Side-chain changes in a minibinder against a Microbacterium endonuclease

The target was an ATP-dependent endonuclease from Microbacterium, possibly a single domain of it.

Target sequence: MSRTVILVEGESDRAALQAAAVTLRRPLSAEIAVMYGITNLLRHLEEHAADRIVVLYDAPEHHRVERALAHSSAQPSALFACERDLEEELIRAAGADRVLDVIEAEGDLPAWRALRGQPFHREYPVEEVLHRFMGSIGGRKLRYASALVAILRPDELPRPLVEVIQAASESR

Starting binder sequence: DRAVENQLRILVSGLLNLAQALEQGQRGNAEEILEAIAQKAKIYFEETGESPEAFVERISELIREKLSQ

The predicted pose of the binder on its target:
């Protein structure tokens, strides 16, 4: 019996999937392997060649994914993509107001105000500055991945996360 | 208060994630989740001044709601 592995780019993807599985009440028995970058996809496909593989990636990286698949005999059984990245998916799912509420809940309002007040950022839509905020300090993507999923209802979860969990839960 | 409610929801999600990680033998991940929970709980108590008894009641209610979904 082959095991199922979910390949993700970063720790924030793993955290979001784990939190989403809780919200959906779908325990993940699948291992979530963090590749630490899409450029490592080929190596991970080969490492897990005996496993049933599900991949979560970012759509702008599609060319790199296709290249890795062309060079690998191990093929994923399913692939799902965030339209831009996980952070954008979560910001869009929660809406800016609820993302700001989570920033307050995490104790980060002063840091947010400092970033938003910078002249360069004043001309951007709030969602774009929120996206920058989550990527601007190490560890923030990870914290906010879990926190944003935690305040979403099951029907609000980003579709790529739901699809990965559903695909990983399927018996063959 | 919306911020306080969000803090509780985040704590509950963290506790359930921790339980899942432990059940699946993911010790490194469980340790990271535990550290995050501890930090968030510290902020919660500093901001609310809530008694331990009231906290336990609120968290328990939210966990029961999650488990009944």
């Amino acid at each position: 019996m082959s095991r199922t592995v979910i390949l993700v780019e970063g720790e924030s993807d793993r955290a979001a999937l784990q939190a989403a599985a809780v919200t959906l009440r779908r325990p993940l028995s699948a291992e979530i392997a963090v590749m630490y970058g899409i450029t490592n996809l080929l190596r991970h496909l080969e490492e897990h060649a005996a496993d049933r593989i599900v991949v979560l990636y970012d759509a702008p990286e599609h060319h790199r994914v296709e290249r890795a698949l062309a060079h690998s005999s191990a093929q994923p059984s399913a692939l799902f993509a965030c339209e831009r990245d996980l952070e954008e998916e979560l910001i869009r799912a929660a809406g800016a107001d609820r993302v700001l509420d989570v920033i307050e809940a995490e104790g980060d309002l002063p840091a947010w105000r400092a970033l938003r007040g910078q002249p360069f950022h004043r001309e951007y839509p709030v969602e774009e500055v929120l996206h920058r905020f989550m990527g601007s300090i190490g560890g923030r993507k990870l914290r906010y991945a879990s926190a944003l999923v935690a305040i979403l209802r099951p029907d609000e979860l980003p579709r790529p996360l739901v699809e990965v969990i559903q695909a990983a839960s399927e018996s063959r | 208060d919306r911020a306080v409610e969000n803090q509780l929801r985040i704590l509950v999600s963290g506790l359930l994630n921790l339980a899942q990680a432990l059940e699946q033998g993911q010790r490194g991940n469980a340790e990271e989740i535990l550290e995050a929970i501890a930090q968030k709980a510290k902020i919660y108590f500093e901001e609310t001044g809530e008694s331990p008894e009231a906290f336990v009641e609120r968290i328990s209610e939210l966990i029961r709601e999650k488990l009944s979904q």

Every structure and effect described here was computed, not measured.

Step 1 changed N to Y at position 29, in the binder's second helix. The predicted effect on target engagement was a reduction relative to the parent, here the starting design. Neither version could be placed reliably on the target, so contacts offered no explanation.

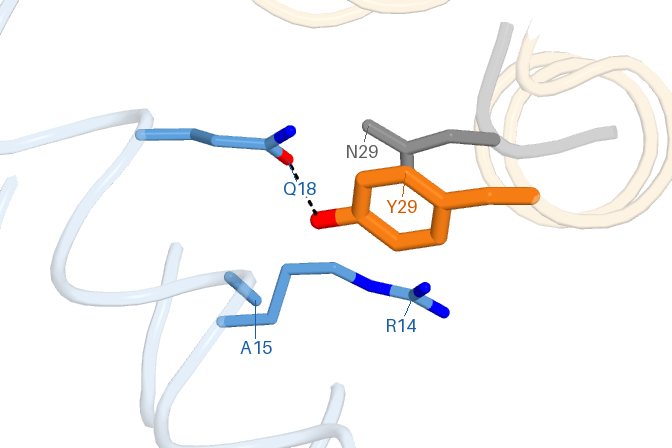
N to Y at position 29 near target R14, A15 and Q18, with the old side chain gray, the new one orange and target residues blue. Here and below, any dashes link polar atoms that lie close in one sampled model; a bond that most other predictions lack is treated as absent in the text.

Step 2 changed R to M at position 2, in the first helix. With this change, the target was expected to be held more weakly. A positive charge was removed, but the binding mode remained uncertain and the cause unclear.

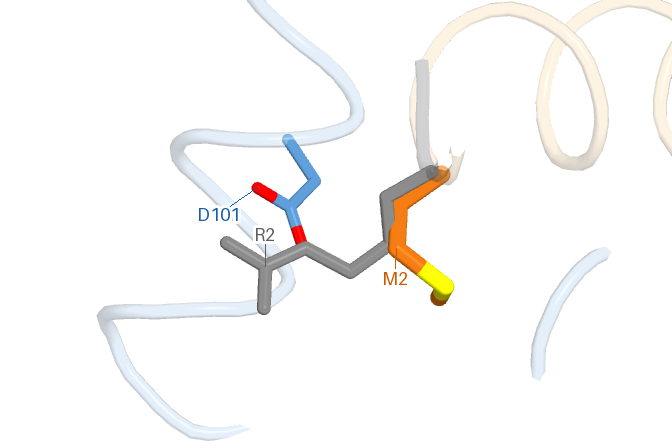
R to M at position 2, with target D101.

Step 3 changed S to H at position 13, in the first helix. Once this was done, the predicted interaction was greatly strengthened, and the design became the parent. A well-defined binding mode now appeared. H13 lay against target A19, V22 and A150, and hydrogen-bonded to T23 and the backbone of A19. Histidine's ring can cover small nonpolar residues while its nitrogens reach polar partners, which probably anchored the helix as the short serine could not.

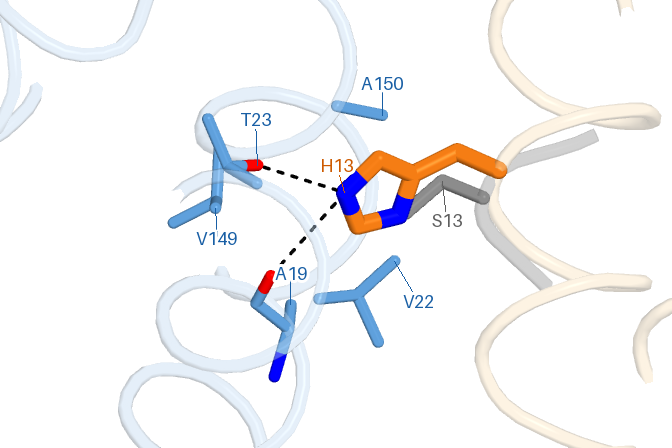
S to H at position 13, with target A19, V22, T23 and A150.

Step 4 changed R to W at position 2 and L to F at position 16, both in the first helix. The pair pushed predicted binding sharply downward. W2 still touched target D101 but could not keep arginine's salt bridge, and F16 only grazed target V22, where leucine had rested. Either loss could have been responsible.

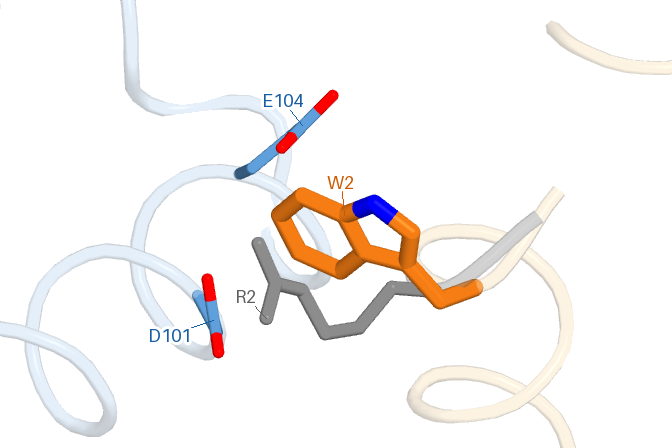
R to W at position 2, with target D101 and E104.

Step 5 changed N to A at position 17, in the first helix. Predicted engagement was reduced. N17 had leaned on target V22, which the shorter alanine hardly reached, a possible reason for the decline. Binder Q20 also lost its hydrogen bond to the backbone of target Q18, while gaining contact with P27.

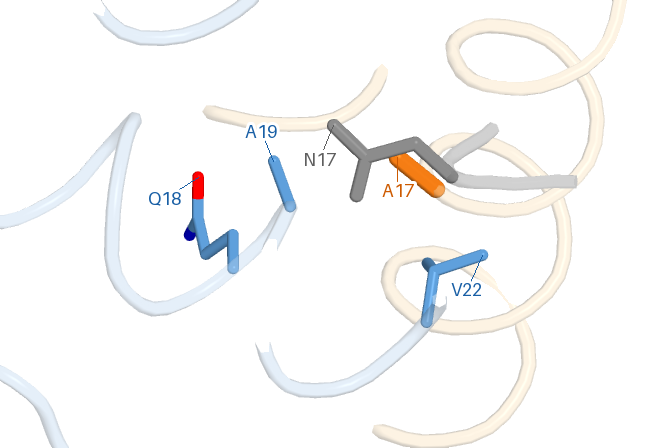
N to A at position 17, with target Q18, A19 and V22.

Step 6 changed L to V at position 16 and L to H at position 67, in the third helix. The target was expected to be held about equally tightly, and the parent stayed. V16 kept the contact with target V22, but H67 lost a backbone hydrogen bond to target R25. The bond from binder Q20 to target Q18 also went. Gains elsewhere, including a salt bridge from binder E32 to target R14, may have compensated.

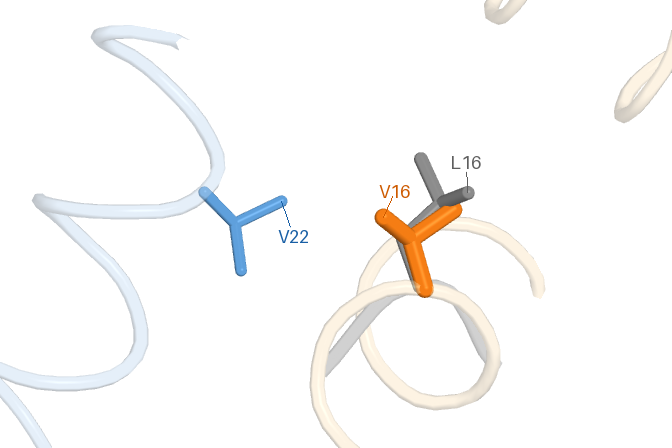
L to V at position 16, with target V22.

Step 7 changed L to M at position 16 and K to S at position 66, in the third helix. With both made, the predicted interaction was essentially preserved, and neither was kept. M16 made little contact with target V22, suggesting that close packing at position 16 was dispensable. S66 retained lysine's hydrogen bond to target R25, which came from the binder's backbone and needed no particular side chain.

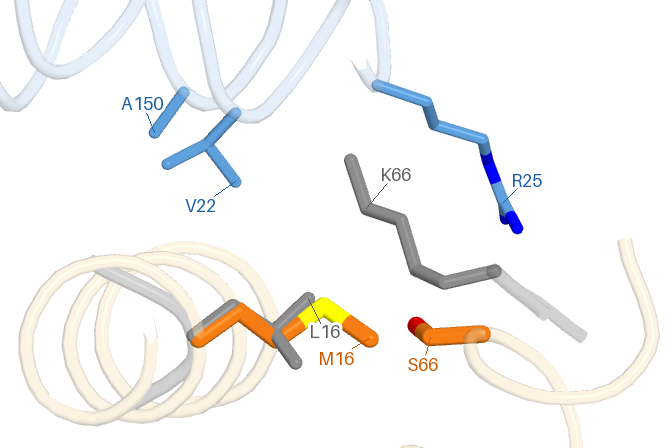
L to M at position 16 and K to S at position 66, with target V22, R25 and A150.

Step 8 changed Q to I at position 7, in the first helix. This moved predicted binding downward. Both residues touched target A105, so the local contacts did not explain the result. Farther away, binder N29 lost its hydrogen bond to target Q18.

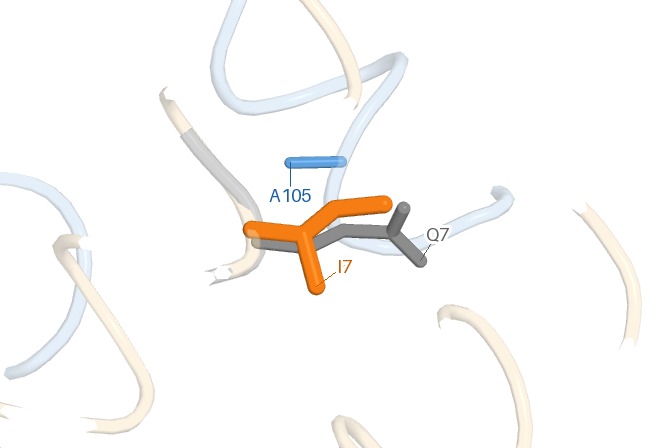
Q to I at position 7, with target A105.

Step 9 changed N to Q at position 17. Modelled engagement fell below the parent's. The longer amide reached target A19 as well as V22, but binder Q20 again traded its hydrogen bond to target Q18 for contact with P27. Since shortening and lengthening both hurt, asparagine's size may have suited this spot.

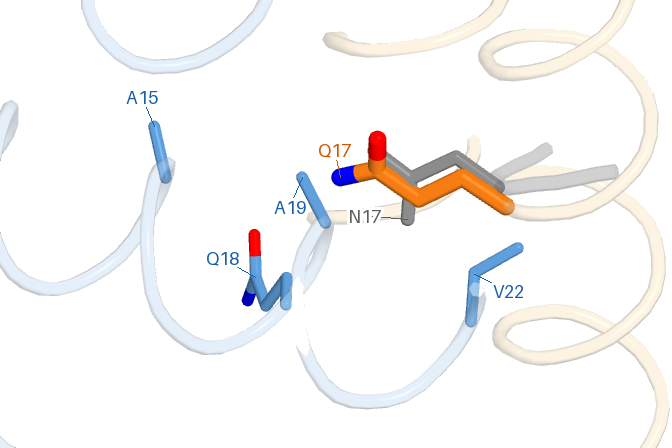
N to Q at position 17, with target A15, Q18, A19 and V22.

Step 10 changed R to N at position 2 and H to M at position 13. The target was predicted to be held far more weakly. N2 lost the salt bridge and scarcely met target D101. M13 still covered target A19, V22 and A150, but lacked histidine's hydrogen bonds. Polar links disappeared at both sites, so the blame could not be divided.

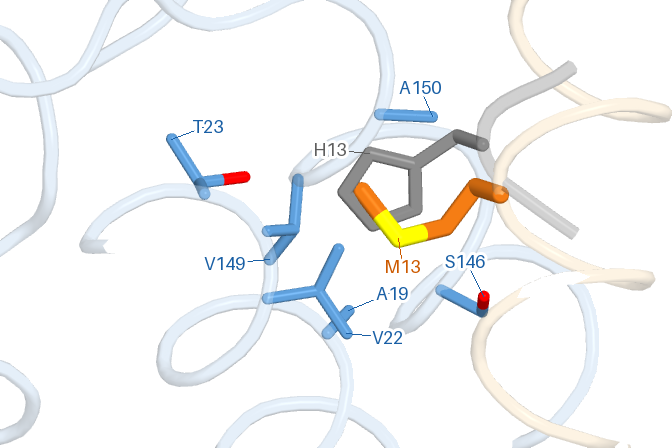
H to M at position 13, with target A19, V22, T23 and A150.

Step 11 changed H to F at position 13. Once this was made, the predicted interaction was severely undermined, and the binder no longer had a reliable placement. Phenylalanine offered a ring without nitrogens to bond to target A19 and T23, suggesting that aromatic packing alone was insufficient.

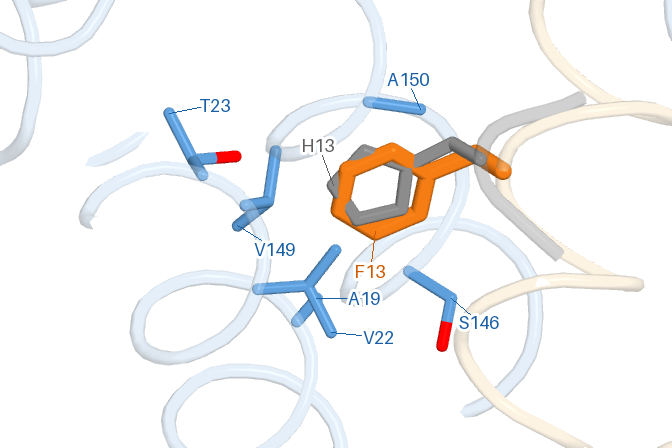
H to F at position 13, with target A19, V22, T23 and A150.

Step 12 changed R to E at position 2 and N to K at position 29. Together they drove predicted binding far downward. E2 put a negative charge beside target D101, and binder D1 now approached the likewise negative target E104. K29 touched target Q18 without asparagine's hydrogen bond. Repulsion was a plausible cause, though it was not tested alone.

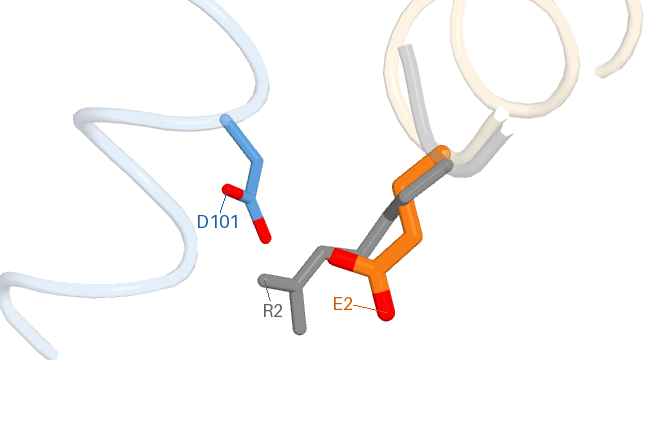
R to E at position 2, with target D101.

Step 13 changed H to Y at position 13. Predicted engagement was greatly reduced. Y13 kept the nonpolar contacts and the hydrogen bond to target T23, but lost the one to the A19 backbone. The binder shifted, pulling R2 from target D101 and N17 from target V22. The site apparently needed histidine's compact shape as well as its polarity.

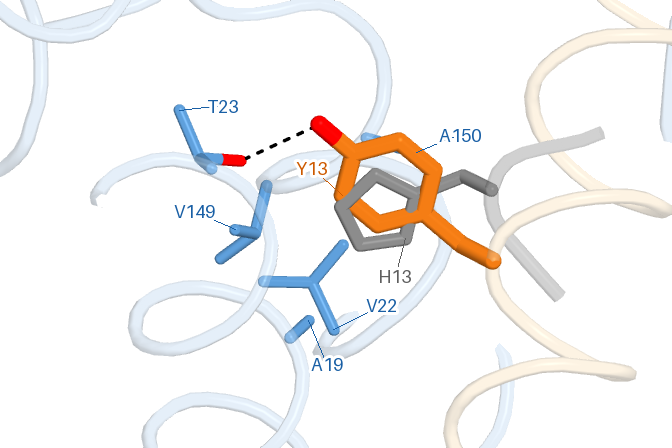
H to Y at position 13, with target A19, V22, T23 and A150.

Step 14 changed I to V at position 10, in the first helix, and Q to M at position 26, in a loop. The modelled hold on the target was much weaker, and the binding mode became uncertain. I10 had nestled against target A147 and I151, whereas Q26 had only brushed target Q18. Trimming the hydrophobic side chain was thus the likelier cause, though unproven.

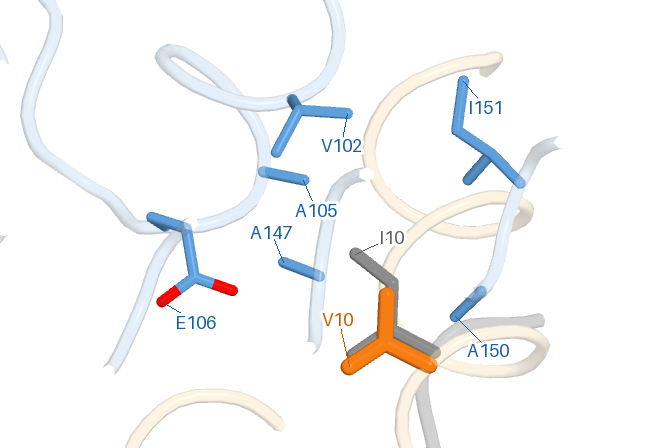
I to V at position 10, with target A105, A147, A150 and I151.

Step 15 changed A to V at position 3, in the first helix, and K to R at position 40, in the second. With both in place, the predicted interaction was strengthened, and this design became the parent. V3 touched target E104, as alanine had. R40 kept lysine's salt bridge to target E106, lay against that residue, and added hydrogen bonds to S146 and the backbone of R143. Arginine's broad guanidinium group can serve several partners at once, which may explain the gain, although V3 could have contributed.

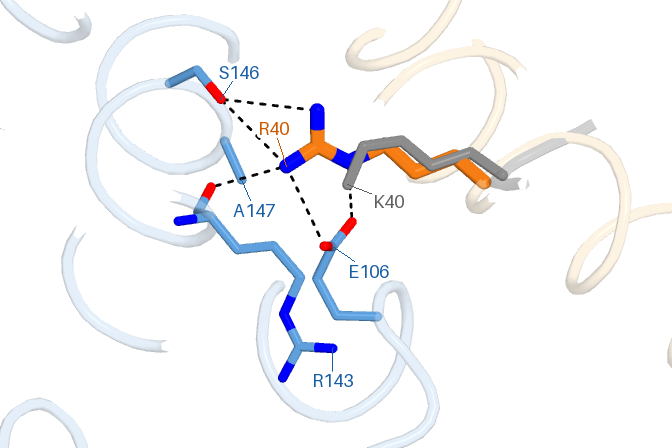
K to R at position 40, with target E106, R143, S146 and A147.

Step 16 changed N to Q at position 17 and N to Y at position 29. These pushed predicted binding downward, as each had separately in earlier parents. Q17 added contact with target A19, while Y29 reached target A15 and hydrogen-bonded to Q18. Binder E32 lost touch with target L142, but the contacts did not clearly explain the decline.

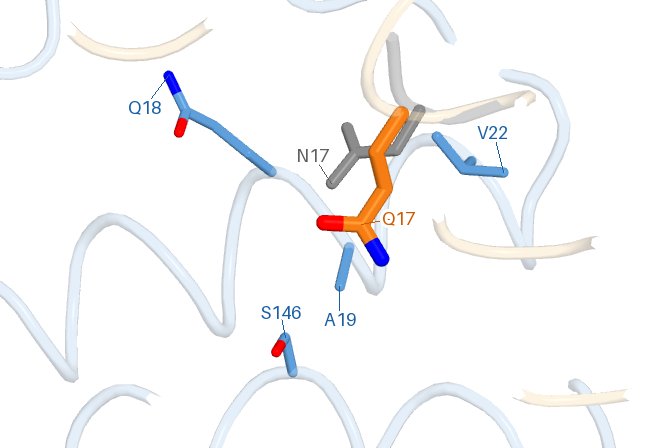
N to Q at position 17, with target Q18, A19, V22 and S146.

Step 17 changed Q to F at position 20, in the first helix. Predicted engagement was comparable to the parent's, and the change was not kept. Q20 had rested on target V22, and the ring also covered A21 and P27. The wider nonpolar contact brought no evident benefit.

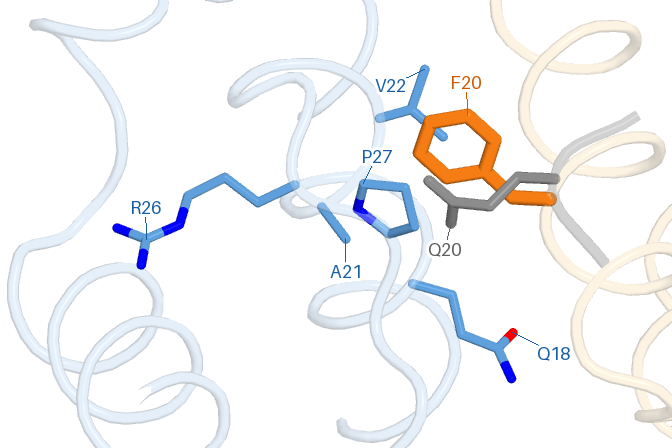
Q to F at position 20, with target A21, V22 and P27.

The best design came from step 15 and carried V3, H13 and R40. It was predicted to bind far better than the start, with a well-defined interface.

Final binder sequence: DRVVENQLRILVHGLLNLAQALEQGQRGNAEEILEAIAQRAKIYFEETGESPEAFVERISELIREKLSQ

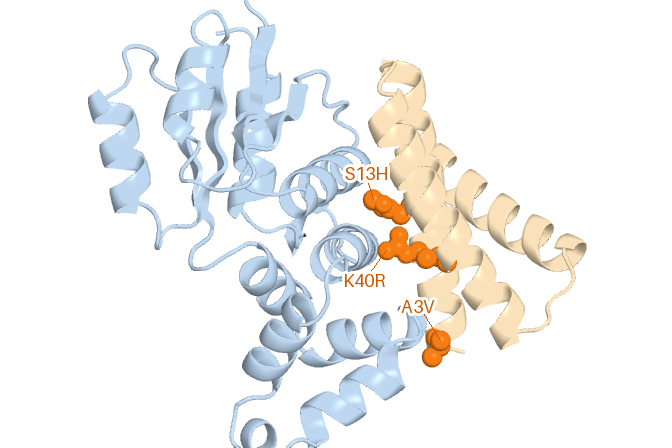
The final complex, with the target pale blue, the binder pale orange and the side chains that differ from the start as orange spheres.

The predictions favored, above all, histidine at binder position 13, covering target A19, V22 and A150 while hydrogen-bonding to T23 and the A19 backbone. With less certainty, because the changes were paired, they favored isoleucine at position 10 against target A147, A150 and I151, and arginines at positions 2 and 40 facing the acidic target residues D101 and E106. Glutamine was preferred at position 7 and asparagine at 17 and 29, while positions 16, 20, 66 and 67 appeared more tolerant. They argued against other bulky residues at 13, losing or reversing the charge at 2, and enlarging side chains merely to add contact.